The target is hydrogenase maturation protease.

Target sequence: MIKTLILGIGSPFGDDRAGWLVVEELEQVPTIREMVAKNLLTLEVADRPGINLINWLLGDYQRIILIDMVKTNLKIPGSIYKLQANEIIGFSGMLSSHSLGVSASLALAKELGINIDNVEFWGIEGSLISPESEVSQAILTGVSQVSQKILVDPELHL

Starting minibinder sequence: MWERLDELFAHFTPAEIRAVARPVVKDFRRRHGDPITDIEAAYAELVPAFQRALRKKQRRQLRALQ

A model of the two together, with the target as the first chain:
């Protein structure tokens, strides 16, 4: 009935797969699979959804967890961030080179009167998008850290 | 349609997006009701507003170079 959405945001290119990789890692965990089977949790990925993110915000989710690569140049690659929606909007000047990032979509959603208070964001600091589309070791480390923090969150299992 | 706004948004900060969108959304609510039920219609009115805002920003930048 009331459920959590975990949405991995990214693209197929290099470190930009970070959000997808977190979802892929969580999908392998037996307790996560059980929650999905019971309709307590939905796992999804999106390829650079842009403003279409608003469609997920309009869903009837109690909790929305967004995961995406960020490029702030304030921390080393692989560093992780946990932000609430209003913190994401204020953080926006340093986000990745996607045509529209999560922050711009949340800012517009807020202006449209759409509830964003149930949204939390996990960012993973990337460095470069490789022409060969290889994921850096730094991103793989950040993916494991975010996956673990989500998995051990006692509120996920309620 | 969504790609059109994505392209325009790349030229603005989230604060700028809010500033351009706010009067458009306020007027849309006045004409069509609150809460907004047709999000796609609201999006369609946002496109020309952001196009105008972008041209104004570009003209300002050009004048600053002269």

All structures and binding effects described here were computed, not measured.

## Step 1: A21V

Relative to the starting design, A21V lowered the predicted affinity. Binder Ala21, in helix 2, had only grazed target Leu108, and the valine variant could not be placed reliably on the target. A branched side chain may have been too bulky here, or less suited to the helix. The starting design remained the incumbent.

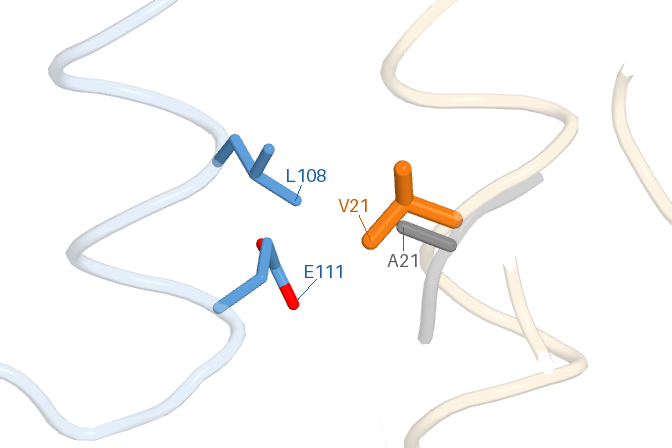
A21V beside target Leu108 and Glu111, with the old side chain in gray, the new one in orange and target residues in blue. Each close-up shows one of several predicted models, with close polar atoms joined by dashes; the description keeps to bonds found in a majority of the models.

## Step 2: D6A

The D6A variant was predicted to bind less strongly than the incumbent. Binder Asp6, in helix 1, had rested against target Gly50 and hydrogen-bonded to the backbone of Ile51. Alanine's side chain cannot make that bond, which may explain why the variant had no well-defined binding mode.

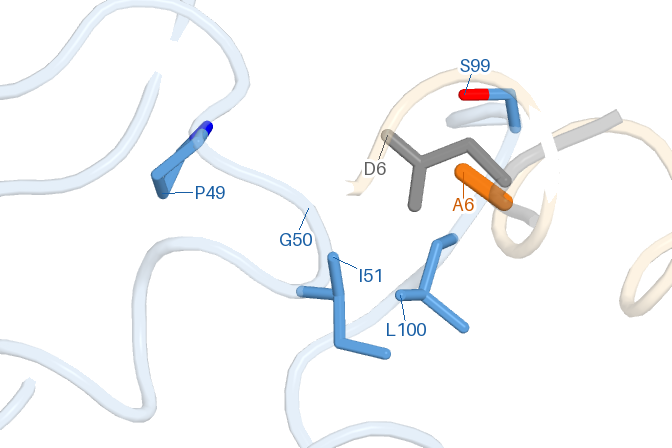
D6A laid onto the earlier design's pose, near target Gly50, Ile51 and Leu100.

## Step 3: R29F

With R29F, the modelled grip on the target loosened sharply. Binder Arg29, in helix 2, had hydrogen-bonded to the backbone of target Glu111. No dependable complex emerged with phenylalanine, plausibly because a rigid ring cannot replace a long, flexible hydrogen-bond donor.

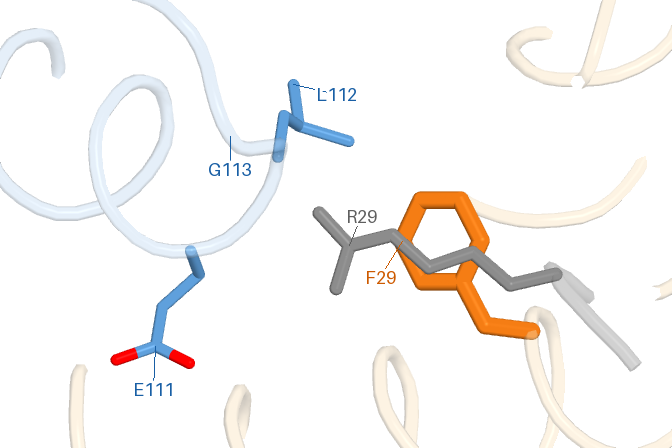
R29F laid onto the earlier design's pose, near target Glu111, Leu112 and Gly113.

## Step 4: R18S

R18S raised the predicted affinity above the incumbent's. Binder Arg18, in helix 2, had lain against target Ala107 and Glu111, but its positive charge sat close to that of target Lys110. Serine kept the Glu111 contact and probably relieved both repulsion and crowding. The edit was carried forward.

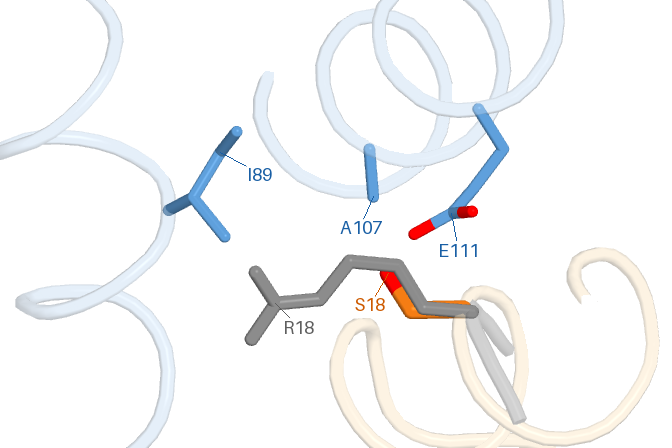
R18S with target Ile89, Ala107 and Glu111.

## Step 5: A21R+V25R

Binding of the A21R+V25R variant was computed to be far weaker than the incumbent's. In helix 2, binder Ala21 had sat against target Glu111, and binder Val25 against target Leu112. The variant's placement was uncertain. Long, charged side chains probably fitted poorly in these close nonpolar contacts, though neither edit could be blamed alone.

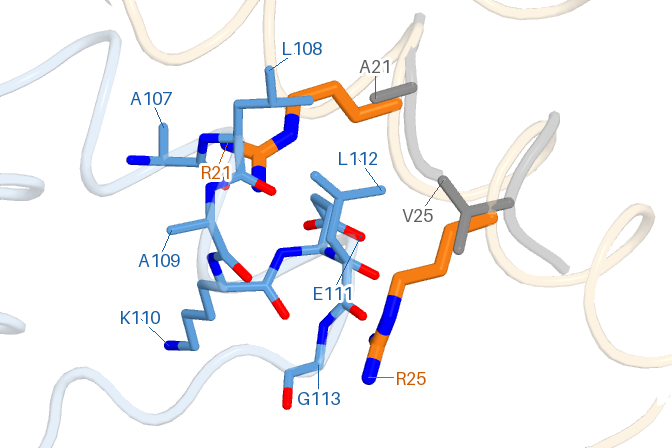
A21R+V25R laid onto the earlier design's pose, near target Leu108, Glu111 and Leu112.

## Step 6: S18Y

The predicted grip of the S18Y variant slackened greatly. Binder Ser18 had fitted against target Glu111, whereas tyrosine left no trustworthy arrangement of the two chains. Both side chains carry a hydroxyl, so the bulk of the ring was the likelier problem.

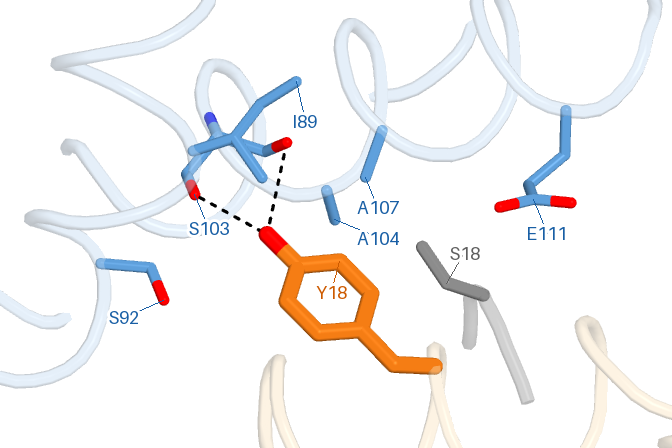
S18Y with target Ile89, Ala107 and Glu111.

## Step 7: I17M

Compared with the incumbent, I17M reduced the expected affinity. Binder Ile17, in helix 2, had contacted target Ala104. Methionine kept that contact and reached target Leu108, but binder Asp6 lost target Gly50 and binder Pro14 lost target Leu100. The longer side chain may have nudged its neighbours out of place.

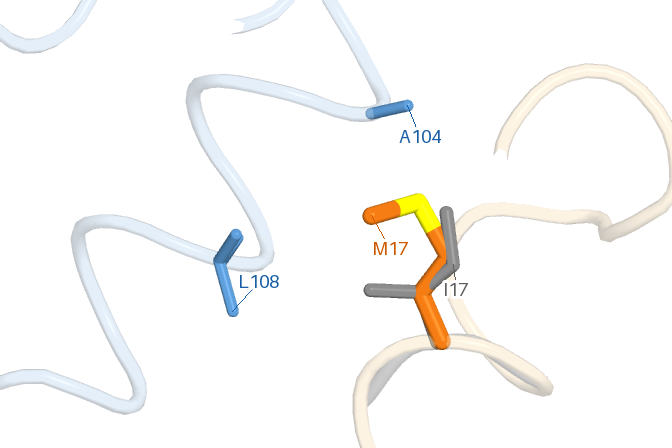
I17M with target Ala104 and Leu108.

## Step 8: P14Q

The P14Q variant was predicted to bind much less strongly than the incumbent. Binder Pro14, in helix 2, had nestled against target Ser92, Leu100 and Ser103, and the glutamine variant could not be positioned with confidence. Proline's rigid, nonpolar ring may have suited this patch better than a flexible amide.

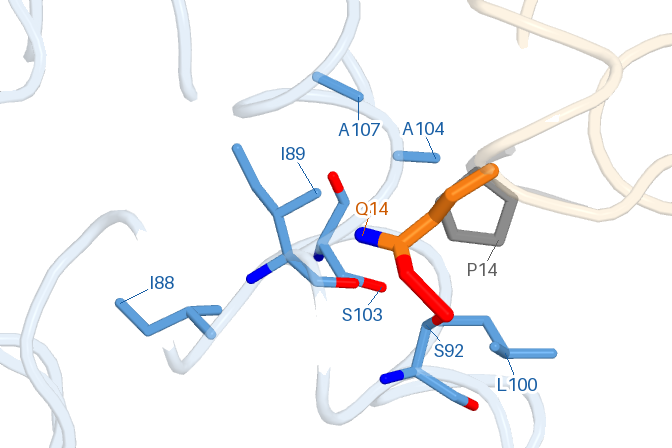
P14Q with target Ser92, Leu100 and Ser103.

## Step 9: R22S

R22S loosened the computed grip. Binder Arg22, in helix 2, had leaned on target Glu111 and formed a salt bridge with it. Serine offered only a hydrogen bond there, and binder Pro14 lost touch with target Leu100. A neutral bond was apparently a poor substitute for the charge pair.

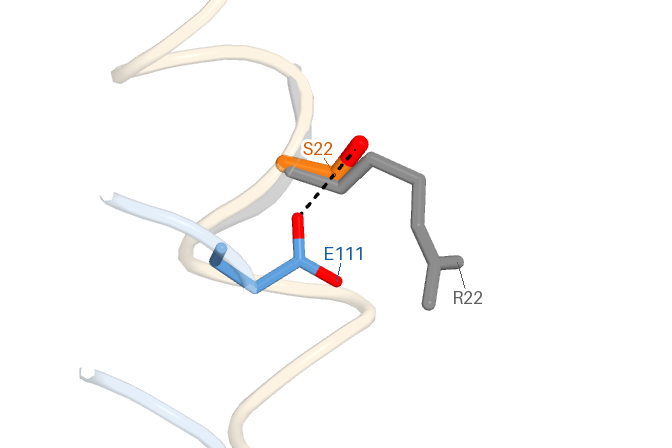
R22S with target Glu111.

## Step 10: D6F+S18H

With D6F+S18H, predicted affinity fell far below the incumbent's. Binder Asp6 had contacted target Gly50 and Ile51, bonding to the latter's backbone, while binder Ser18 had met target Glu111. No reliable complex was obtained. Losing the hydrogen bond and crowding position 18 could both have contributed, but their effects were not separated.

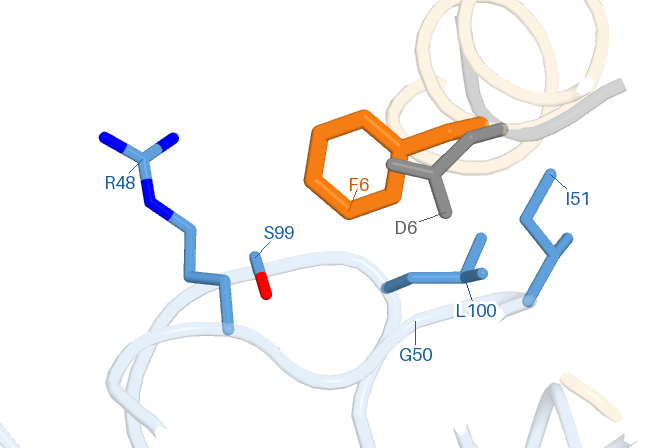
D6F with target Gly50, Ile51 and Leu100.

## Step 11: I39L

The I39L variant was modelled as binding more strongly than the incumbent. Binder Ile39, in helix 3, had made no consistent contact with the target, whereas leucine reached target Leu58. Moving the branch point outward probably let a side chain of the same size meet this hydrophobic surface, and leucine also tends to favor helices. The edit joined R18S in the incumbent.

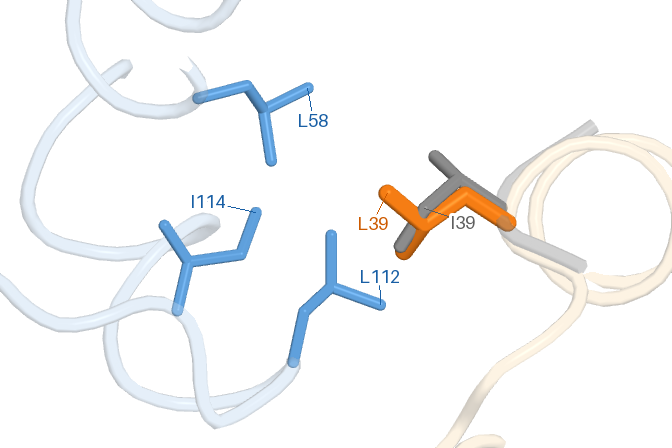
I39L with target Leu58, Leu112 and Ile114.

## Step 12: S18R

The predicted grip weakened with S18R, which restored the starting residue. Binder Ser18 had touched only target Glu111. Arginine added a salt bridge to it and contact with target Ala107, but again brought positive charge near target Lys110. Repulsion or bulk seemed to outweigh the added contacts, so serine stayed.

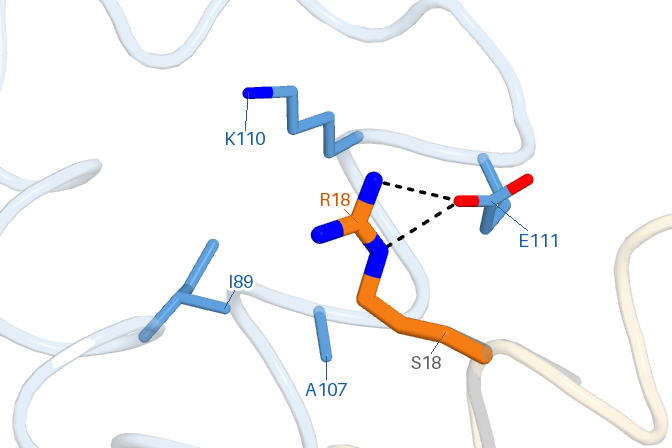
S18R with target Ala107, Lys110 and Glu111.

## Step 13: R22K

R22K left the expected affinity about where it was. Like arginine at binder position 22, lysine lay against target Glu111 and formed a salt bridge. Taken with R22S, this suggested that a positive charge with enough reach mattered more than the group carrying it. The incumbent kept Arg22.

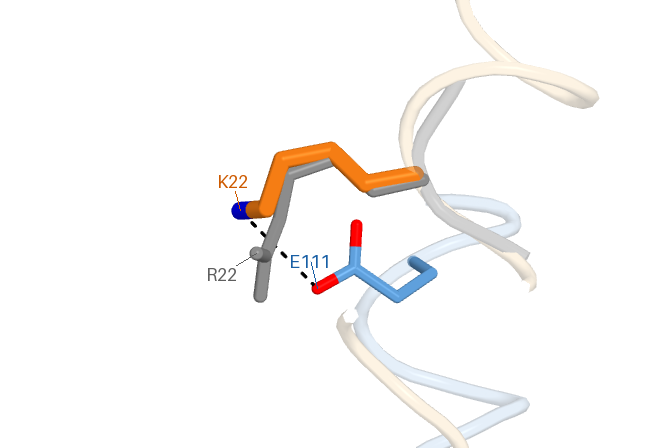
R22K with target Glu111.

## Step 14: F9L+K56E

Binding of the F9L+K56E variant was predicted to be stronger than the incumbent's. Binder Phe9, in helix 1, had pressed on target Ile51 and Leu108, while leucine met target Leu100 instead. Binder position 56, in helix 3, had no lasting target contact as lysine or glutamate. The gain could have come from hydrophobic repacking, the charge reversal or both. Both edits were carried forward.

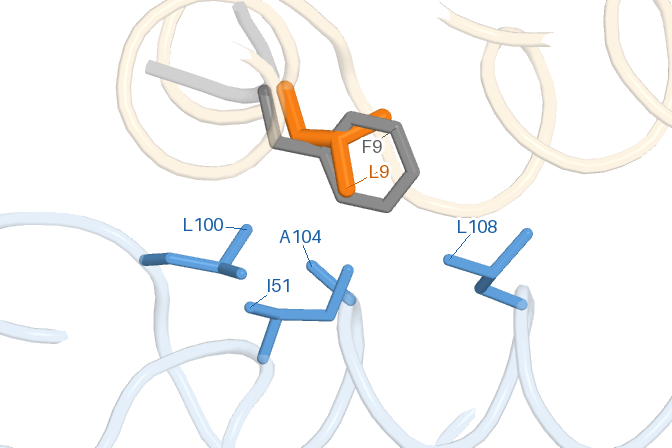
F9L with target Ile51, Leu100 and Leu108.

## Step 15: P14Y+R22Y

The modelled grip of the P14Y+R22Y variant loosened. At binder position 14, tyrosine exchanged target Ser103 and Ala104 for Ile89 and Ala107. At position 22, it gave up the salt bridge and merely brushed target Glu111.

Elsewhere, binder Ile17 gained target Ala107, binder Pro35 gained target Leu112, binder Ile36 moved from target Leu112 to Ile114, and binder Leu39 left target Leu58. The lost charge pair was a plausible cost, but neither edit was isolated in this broad rearrangement.

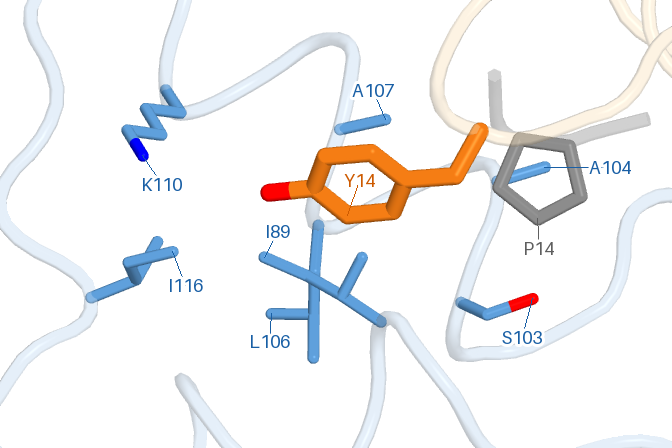
P14Y with target Ile89, Ser103, Ala104 and Ala107.

## Step 16: S18N

Relative to the incumbent, S18N lowered the computed affinity. Binder Ser18 had sat against target Glu111, whereas asparagine only skimmed target Ala107, Leu108 and Glu111. Since asparagine is neutral, avoiding positive charge was evidently not enough, and small size seemed to matter too.

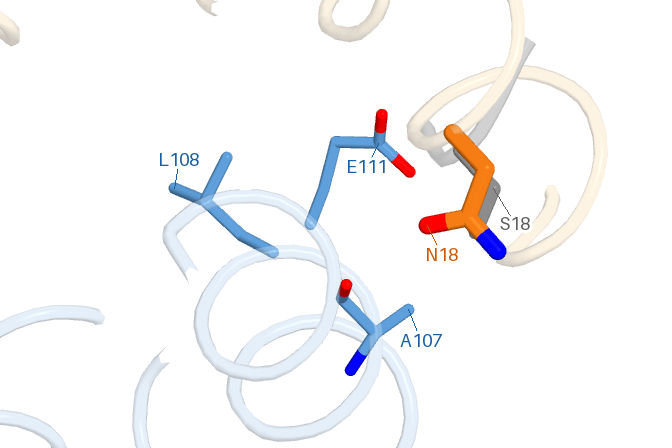
S18N with target Ala107, Leu108 and Glu111.

## Step 17: W2R

The W2R variant was predicted to bind about as strongly as the incumbent. Binder Trp2, in helix 1, had made only glancing contact with target Ile51. Arginine settled against that residue and hydrogen-bonded to target Asn52, and binder Pro14 gained target Ser92. However, binder Leu9 and Leu39 lost target Leu100 and Leu58, respectively. The changes may have cancelled out, and Trp2 stayed.

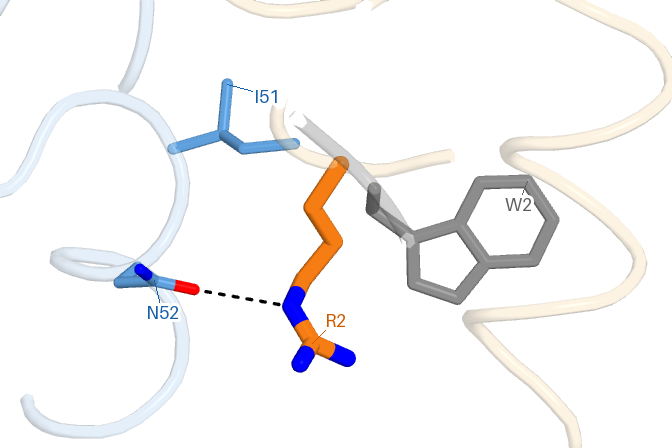
W2R with target Ile51 and Asn52.

## Step 18: D6S+Y43F

With D6S+Y43F, the predicted grip neither tightened nor loosened appreciably. Serine at binder position 6 kept the hydrogen bond to the backbone of target Ile51, though not aspartate's packing against Ile51 and Leu100. Binder Phe43, in helix 3, contacted target Ile51 as tyrosine had. Binder Trp2 gained target Asn52, Ile54 and Asn55, while binder Leu39 lost target Leu58. Preserving the bond and the aromatic ring may have made the pair tolerable, but neither edit was kept.

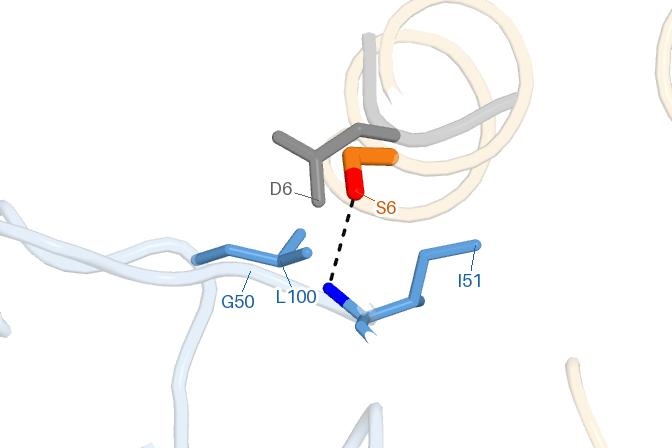
D6S with target Gly50, Ile51 and Leu100.

## The best design and what the target favored

The best design carried F9L+R18S+I39L+K56E and was predicted to bind far better than the starting design, with a confidently modelled interface.

Its sequence: MWERLDELLAHFTPAEISAVARPVVKDFRRRHGDPITDLEAAYAELVPAFQRALREKQRRQLRALQ

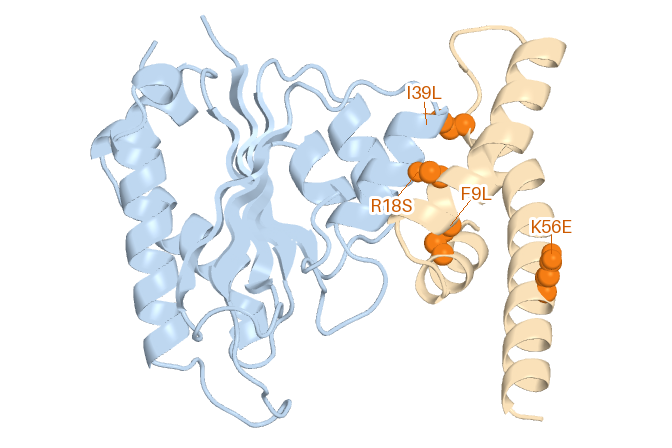
The whole final complex, with the target in pale blue, the binder in pale orange and side chains that differ from the start as orange spheres.

The predictions favored closely fitted, mostly nonpolar contacts across the target's hydrophobic surface. Binder Leu5 and Tyr43 covered target Ile51, binder Pro14 and Ile17 covered target Ser103, Ala104 and Leu108, and binder Val25 and Ile36 covered target Leu112. Leucine was preferred at binder position 39, where it reached target Leu58. Binder Leu9, against target Leu100, was favored in combination with Glu56.

Among polar contacts, the predictions favored a small hydrogen-bonding residue at binder position 6 for the backbone of target Ile51: aspartate, or possibly serine. Around target Glu111, they favored binder Arg29 for the backbone bond, arginine or lysine at position 22 for the salt bridge, and the small Ser18 and Ala21.

They disfavored larger side chains at binder positions 18 and 21, positive charge near target Lys110, the replacements tried for binder Pro14 and Ile17, and loss of the polar anchors. Extra contacts alone did not reliably improve predicted binding when they brought like charges together or displaced contacts elsewhere.